Editing a minibinder against a NinB family protein

The target was a NinB family protein from Hyphomicrobiales.

Target sequence: MSDRFVDTEQARQMLILFIQAQKLPFTATLAPGKHRTTAQNRLQRKWMTEIAEQMPDEKAEYWRGYCKLRFGVPMLRAENEEFRAKYDAVVKPLSYEQKIAIMSEPLDLPVTRIMTTKQKTAYLDEIFRHFSEQGVILTIPDDPSLIGQPERRKVA

Starting binder: QKFTKKDRKRIANKLLKKLNKILEATSSPKTLKKKLKFVKNNIDDYVDLVVMGLEAGGDDDDNSDFV

Here is the predicted structure of the unmutated complex.
Amino acid sequence: MSDRFVDTEQARQMLILFIQAQKLPFTATLAPGKHRTTAQNRLQRKWMTEIAEQMPDEKAEYWRGYCKLRFGVPMLRAENEEFRAKYDAVVKPLSYEQKIAIMSEPLDLPVTRIMTTKQKTAYLDEIFRHFSEQGVILTIPDDPSLIGQPERRKVA
Amino acid sequence: QKFTKKDRKRIANKLLKKLNKILEATSSPKTLKKKLKFVKNNIDDYVDLVVMGLEAGGDDDDNSDFV
């Protein structure tokens, strides 16, 4: 089963090519309202659970906050001046322990919510690389573009 | 979605409560007073961070408590 987001003319062209390559019979569904970031958010949550199962010293919510602090904040500070200014005024002076606590429930500072789709793709790629290098097995998504791996590189 | 001044006050109160709990749990008594004053003096920037995320309008489940 393939789930594709078509939000550009290039994505439409790639979908057309994909359909032309499929063997009959198949069923296709077009649905409004689903966005690539929704799929990315679900993948992130799945990965936090998988990390916690394989690194059980901490719960999934800790790892979600860890990733936000380690990978999300540096990217947003570099690429979003408003975030940088406000984060540096309020959060940056706090201790590491306090920063982690702020990234997780109950405060749950908005980090991934501020990301563009492109930024969230890069964020997921960094998480995947970081934990794979430590031997953690993360589910590979059916749509590799969610983590910046182009499916279409092999199309001939 | 835009957030009103009333919404910002509601968010500010929730944020102050949550931040105070975190600081009480992770600060020594001798530093706690300074950290509480710091949060109070910078709460508007903190509210702006939270509202910036909420107004982004995504289906991200960060900050679901404030939606």

All structures and binding effects here were computed predictions, not measurements.

1. With the edit D48T, binding was predicted to be poorer than for the starting design, which remained the running best. In the binder's second helix, both aspartate and threonine lay against target K86, and binder D45 picked up a salt bridge to that lysine. Removing a negative charge beside K86 may have hurt, but the contacts did not clearly explain the loss.

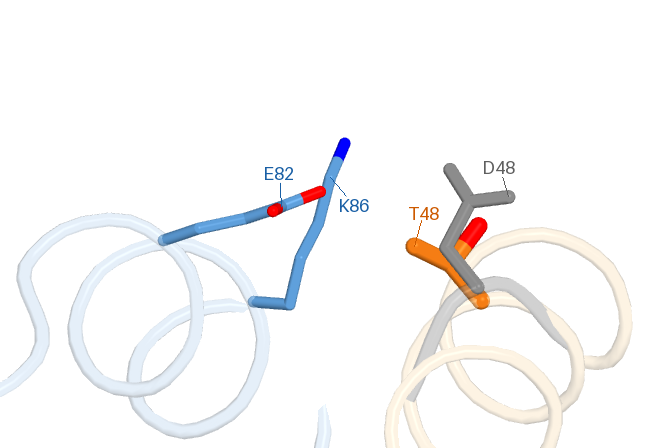
D48T beside target E82 and K86, with the old side chain gray, the new one orange and target residues blue. These views use one predicted model apiece and draw its polar contacts as dashes; the text goes by what most predictions agree on, which may be fewer bonds.

2. Consider L49K with N63Q: predicted affinity was sharply lowered. L49, in the second helix, had nestled among target F83, K86, Y87 and L109, while N63, in the binder's tail, had hydrogen-bonded to target D108. The variant could not be placed reliably on the target. Forcing a charge into a largely hydrophobic patch was a plausible cause, though this step did not separate the edits.

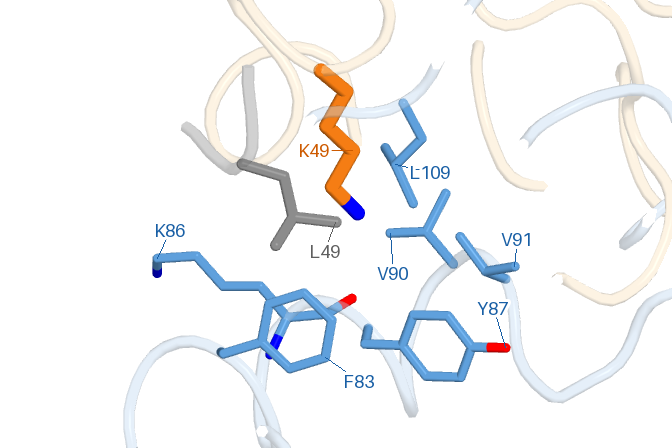
L49K overlaid on the earlier pose, with target F83, K86, Y87 and L109.

3. The outcome of I22R with L23M was a predicted loss of binding. In the first helix, I22 had rested against target A101, I102 and L107; arginine instead touched target P106 and hydrogen-bonded to the backbone of E105. Methionine did not maintain L23's contact with target Q98. Other binder residues found new contacts, but these apparently did not make up for the lost packing.

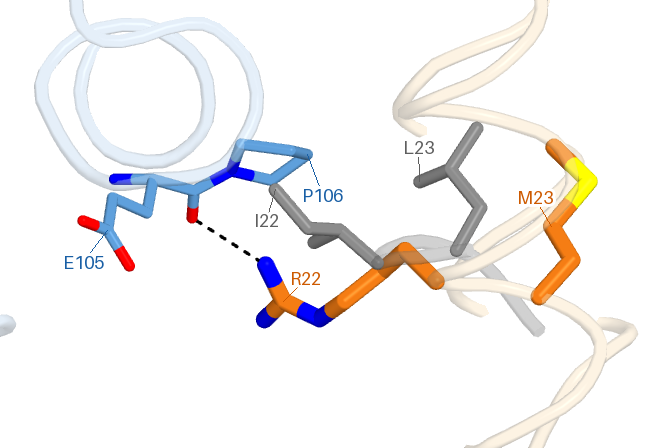
I22R and L23M near target E105 and P106, with the old binder overlaid on the new pose.

4. F38A with N42F was a large predicted loss for binding. In the second helix, F38 had covered target V90 and P93, while N42 had only grazed target A89 and V90. No dependable arrangement emerged for the variant. An aromatic ring one turn along may have been no substitute for the original, but either edit could have been responsible.

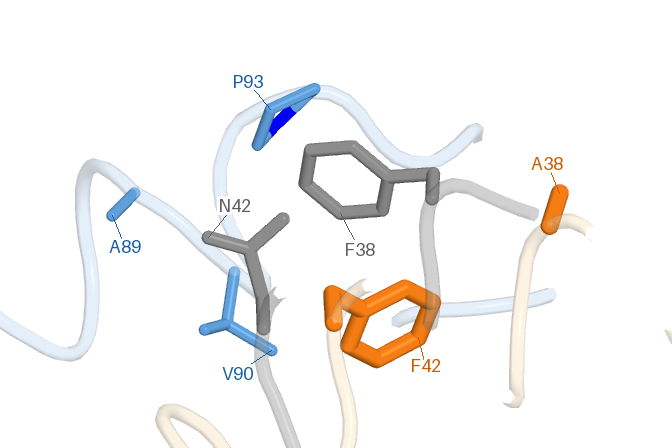
F38A and N42F beside target A89, V90 and P93.

5. The D45V and G53E variant was expected to bind far more weakly than the running best. Both positions lay in the second helix, where D45 had leaned on target V90 and the backbone of G53 had hydrogen-bonded to target R113. The new complex was too uncertain to show which edit did the damage, or how.

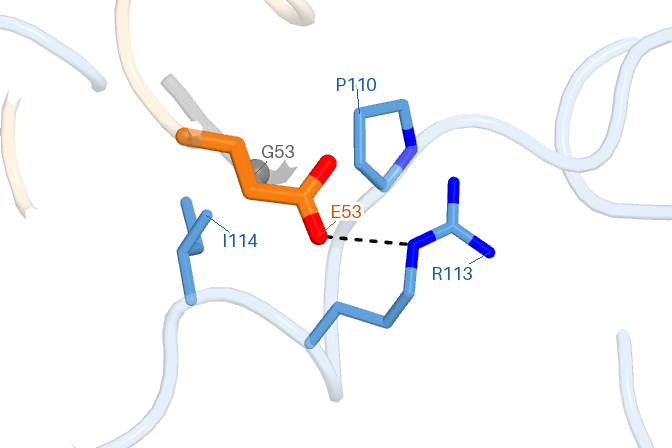
G53E beside target P110, R113 and I114.

6. When I22M and Y46D were made, predicted binding went down steeply. Y46, in the second helix, had spanned target V90, V91, L107 and L109, sharing L107 with binder I22. The variant had no trustworthy placement. Aspartate is small and costly to bury, so it probably suited this greasy surface poorly, although I22M may have contributed.

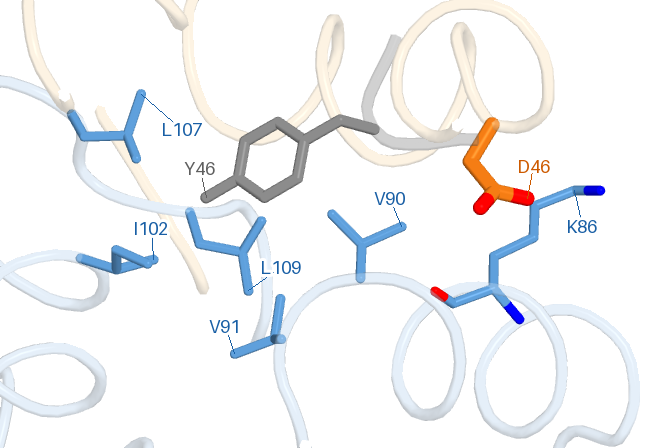
Y46D overlaid on the earlier pose, with target V90, V91, L107 and L109.

7. With L49T alone, binding was predicted to be much poorer. Leucine's contacts with target F83, K86, Y87 and L109 gave way to an ill-defined complex. Threonine is shorter, more polar and less comfortable in a helix. Together with step 2, this suggested that the site needed a hydrophobic side chain with leucine's reach.

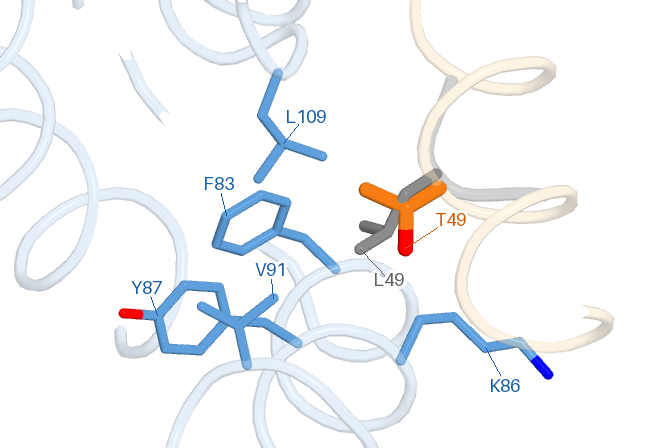
L49T among target F83, K86, Y87, V91 and L109.

8. Consider K35P: relative to the running best, computed affinity was lowered. In the second helix, K35 had both touched and hydrogen-bonded to target Q98; proline kept only the touch. The binder's first helix also lost some contact with target A101, I102 and L107. The missing bond and proline's tendency to distort helices were both plausible causes.

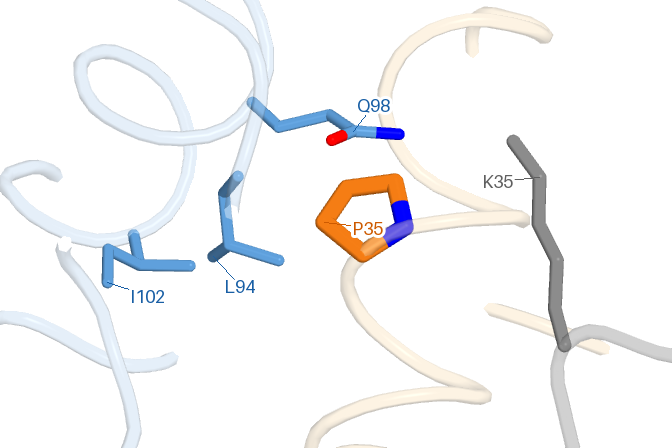
K35P near target L94, Q98 and I102, with the old binder overlaid on the new pose.

9. The outcome of D61W was a loss of predicted binding. D61, in the acidic tail, had formed a salt bridge with target R45, whereas tryptophan merely brushed target P32. The binder shifted, loosening its first helix from target A101 and I102. A new bridge between binder D65 and target R64 apparently did not compensate.

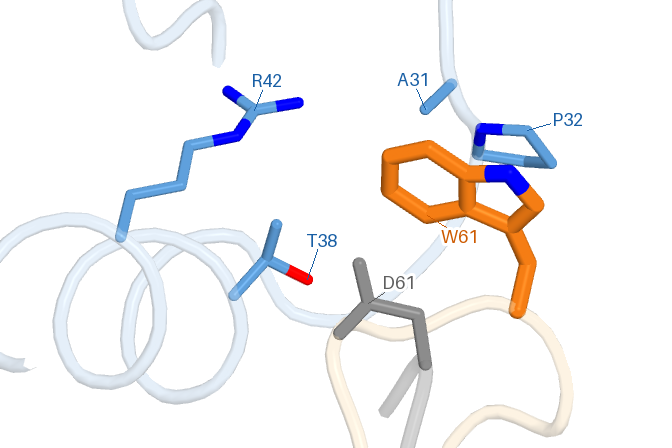
D61W near target A31, P32, T38 and R42, with the old binder overlaid on the new pose.

10. L49K with D61Y was a heavy loss for modelled binding. The pair removed both the leucine beside target F83 and Y87 and the charge that had paired with target R45. New contacts could not be read with confidence, but the result agreed with steps 7 and 9, where each position had been sensitive on its own.

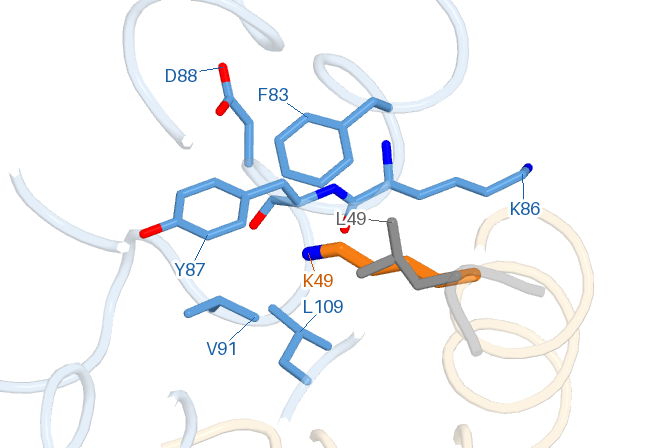
L49K overlaid on the earlier pose, with target F83, K86, Y87, D88 and L109.

11. The G53N and D61S variant was expected to bind much more weakly. G53 had bonded through its backbone to target R113, and D61 had paired with target R45. Where the variant sat was unclear. Serine cannot form a salt bridge, which may have mattered, but the asparagine's share of the loss was unknown.

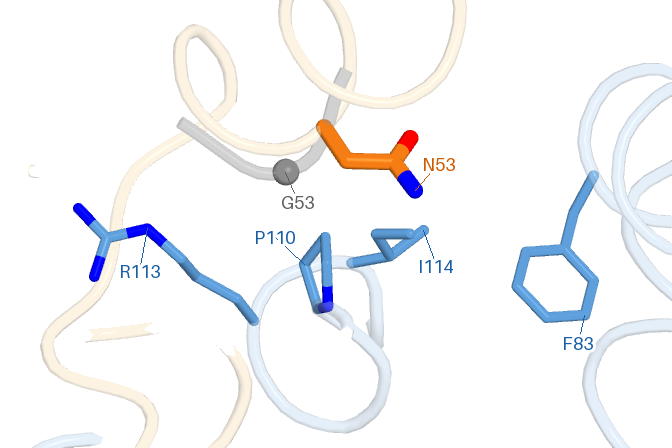
G53N overlaid on the earlier pose, with target F83, P110, R113 and I114.

12. When K35L and V50D were made, computed binding went down a long way. These second-helix positions had contacted target Q98 and P110, respectively, and the variant found no convincing fit. Leucine cannot supply lysine's side-chain hydrogen bond, and aspartate is a poor partner for a nonpolar proline ring, so either might have hurt.

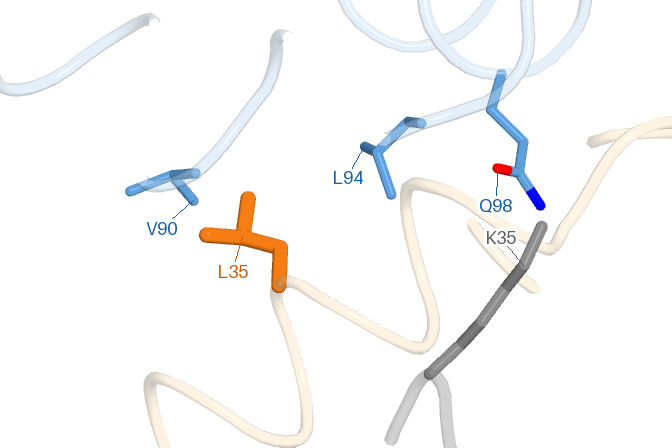
K35L overlaid on the earlier pose, with target V90, L94 and Q98.

13. With L23A, binding was predicted to be poorer. Alanine no longer held contact with target Q98, although binder L32 now reached it. Binder L19 and I22 also lost their hold on target I102. This suggested that L23 helped seat the first helix, consistent with step 3.

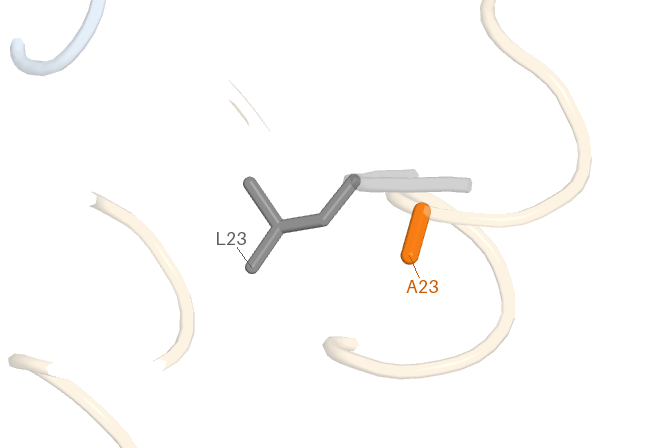
L23A with the old binder overlaid on the new pose and no target residue near enough to draw.

14. Consider N63D: predicted affinity was neither clearly raised nor lowered, and the edit was not kept. N63 had hydrogen-bonded to target D108 and touched P110, whereas aspartate only skimmed target N41. The binder shifted, and its D62 lost salt bridges to target R64 and K68. The contacts did not explain why this cost so little.

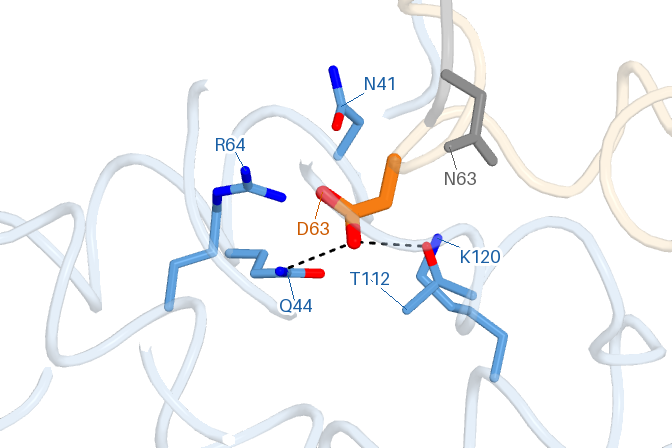
N63D near target N41, Q44, R64, T112 and K120, with the old binder overlaid on the new pose.

15. The outcome of D60G was a large gain in predicted binding, and this variant became the running best. In the tail, D60 had hydrogen-bonded to target T112 and R113 and formed a salt bridge with K120; glycine made only glancing contacts. Meanwhile, binder D61 gained a backbone hydrogen bond to target T112, binder D45 a salt bridge to target K86, and binder I22 a contact with target Q98, although some other contacts lapsed. Glycine's flexibility, or less crowding of negative charges, may have let the tail settle more comfortably.

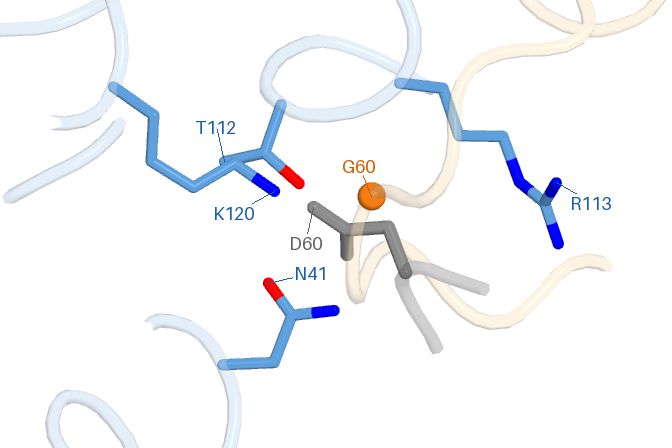
D60G beside target N41, T112, R113 and K120.

16. L15Y, added to the D60G design, was a predicted loss for binding and was dropped. Both side chains reached from the first helix to target L107, while the distant binder D59 lost its hydrogen bond to target T38. The bulkier, more polar ring may have fitted less well, though the local contacts gave no clear reason.

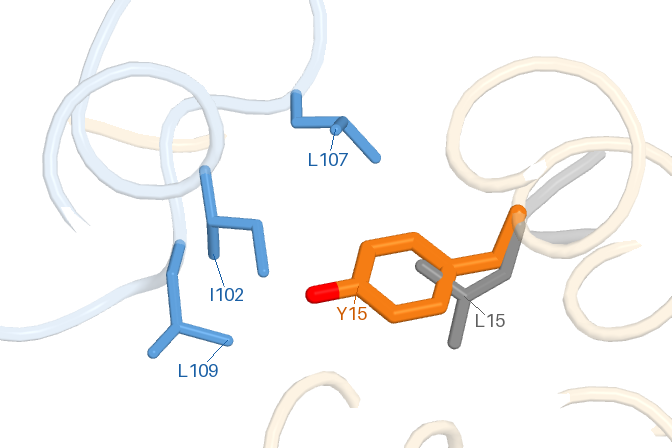
L15Y beside target I102, L107 and L109.

17. The G53D and D59Q variant was expected to bind about as tightly as the running best, and was not carried forward. Where glycine had made only light contact, D53 formed a salt bridge with target R113 and pressed against I114. Q59 gave up the tail aspartate's hydrogen bonds to target T37, T38 and N41. The binder shifted, bringing its F3 against target L17 and F18 but separating its D61 from target R45. Gains and losses may have cancelled out.

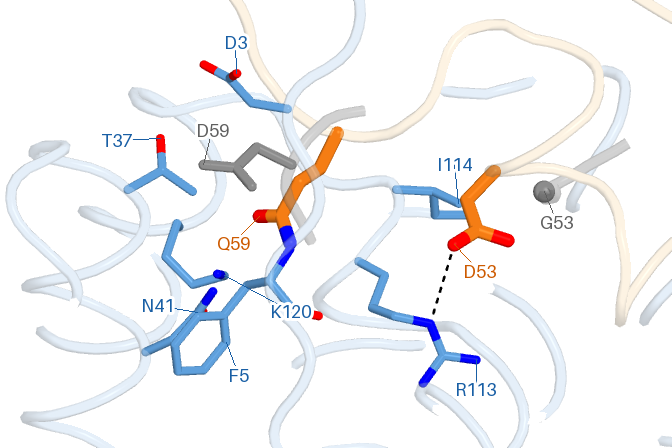
G53D and D59Q near target T37, N41, R113 and I114, with the old binder overlaid on the new pose.

18. When M52L was made, predicted binding went down sharply. Late in the second helix, methionine had touched target E82, F83 and I114; leucine kept E82 and F83 but traded I114 for K86. Contacts along the binder's first helix also rearranged. Methionine's longer, unbranched chain may have spanned a gap that leucine could not, despite their similar chemistry.

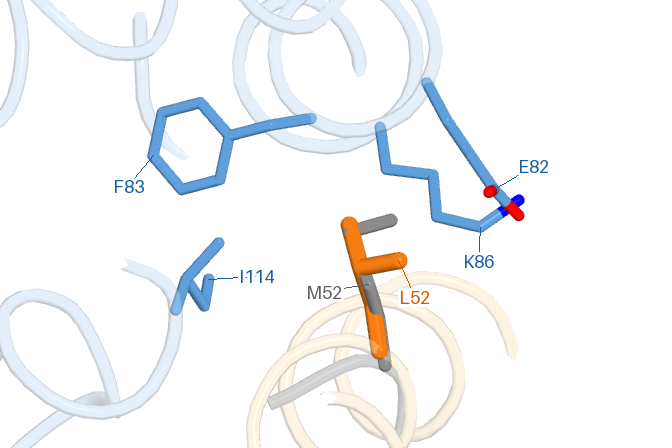
M52L beside target E82, F83, K86 and I114.

19. With D45L and D62E, binding was predicted to be better, and both edits were kept. In the second helix, L45 stayed against target V90 but gave up the salt bridge to K86. In the tail, E62 preserved the salt bridge to target K68 and the hydrogen bonds to V111, T112 and R113. It also now lay against target K68 and D108, despite the latter's like charge. Leucine may have suited V90 better, or glutamate's extra length may have improved the fit; neither edit was tested alone.

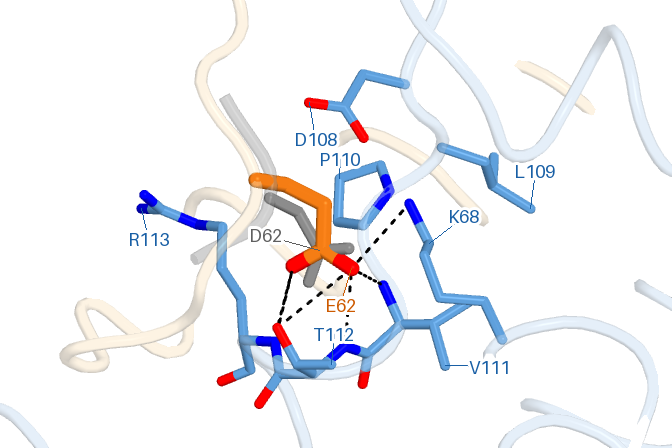
D62E beside target K68, D108, P110, V111, T112 and R113.

The best design overall carried D45L, D60G and D62E, and was predicted to bind far better than the start, with a confidently modelled interface.

Final binder: QKFTKKDRKRIANKLLKKLNKILEATSSPKTLKKKLKFVKNNIDLYVDLVVMGLEAGGDGDENSDFV

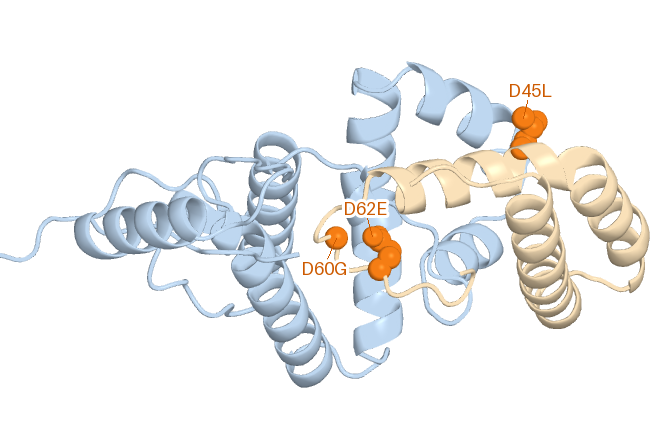
The whole final complex, with the target pale blue, the binder pale orange and side chains that differ from the start as orange spheres.

The predictions favored a binder with hydrophobic helical faces and an acidic tail. On the first helix, they favored aliphatic L15, L19 and I22 against the target patch of A101, I102 and L107. Nearby, target Q98 was best served by leucine at binder position 23 and a hydrogen-bonding side chain at 35. On the second helix, they favored aromatic F38 and Y46, along with L45, around target V90, leucine at 49 against target F83 and Y87, and methionine at 52 reaching target I114. The evidence for positions 22, 38, 45 and 46 came only from paired edits.

In the tail, the predictions favored glycine at 60, with acids at 61 and 62 facing target R45, R64 and K68. Aspartate was tolerated at binder position 63, and at 53 alongside D59Q. The changes to avoid were charged or polar residues on the hydrophobic face, proline at 35, loss of the acid at 61, and even modest reshaping at 15, 23 or 52.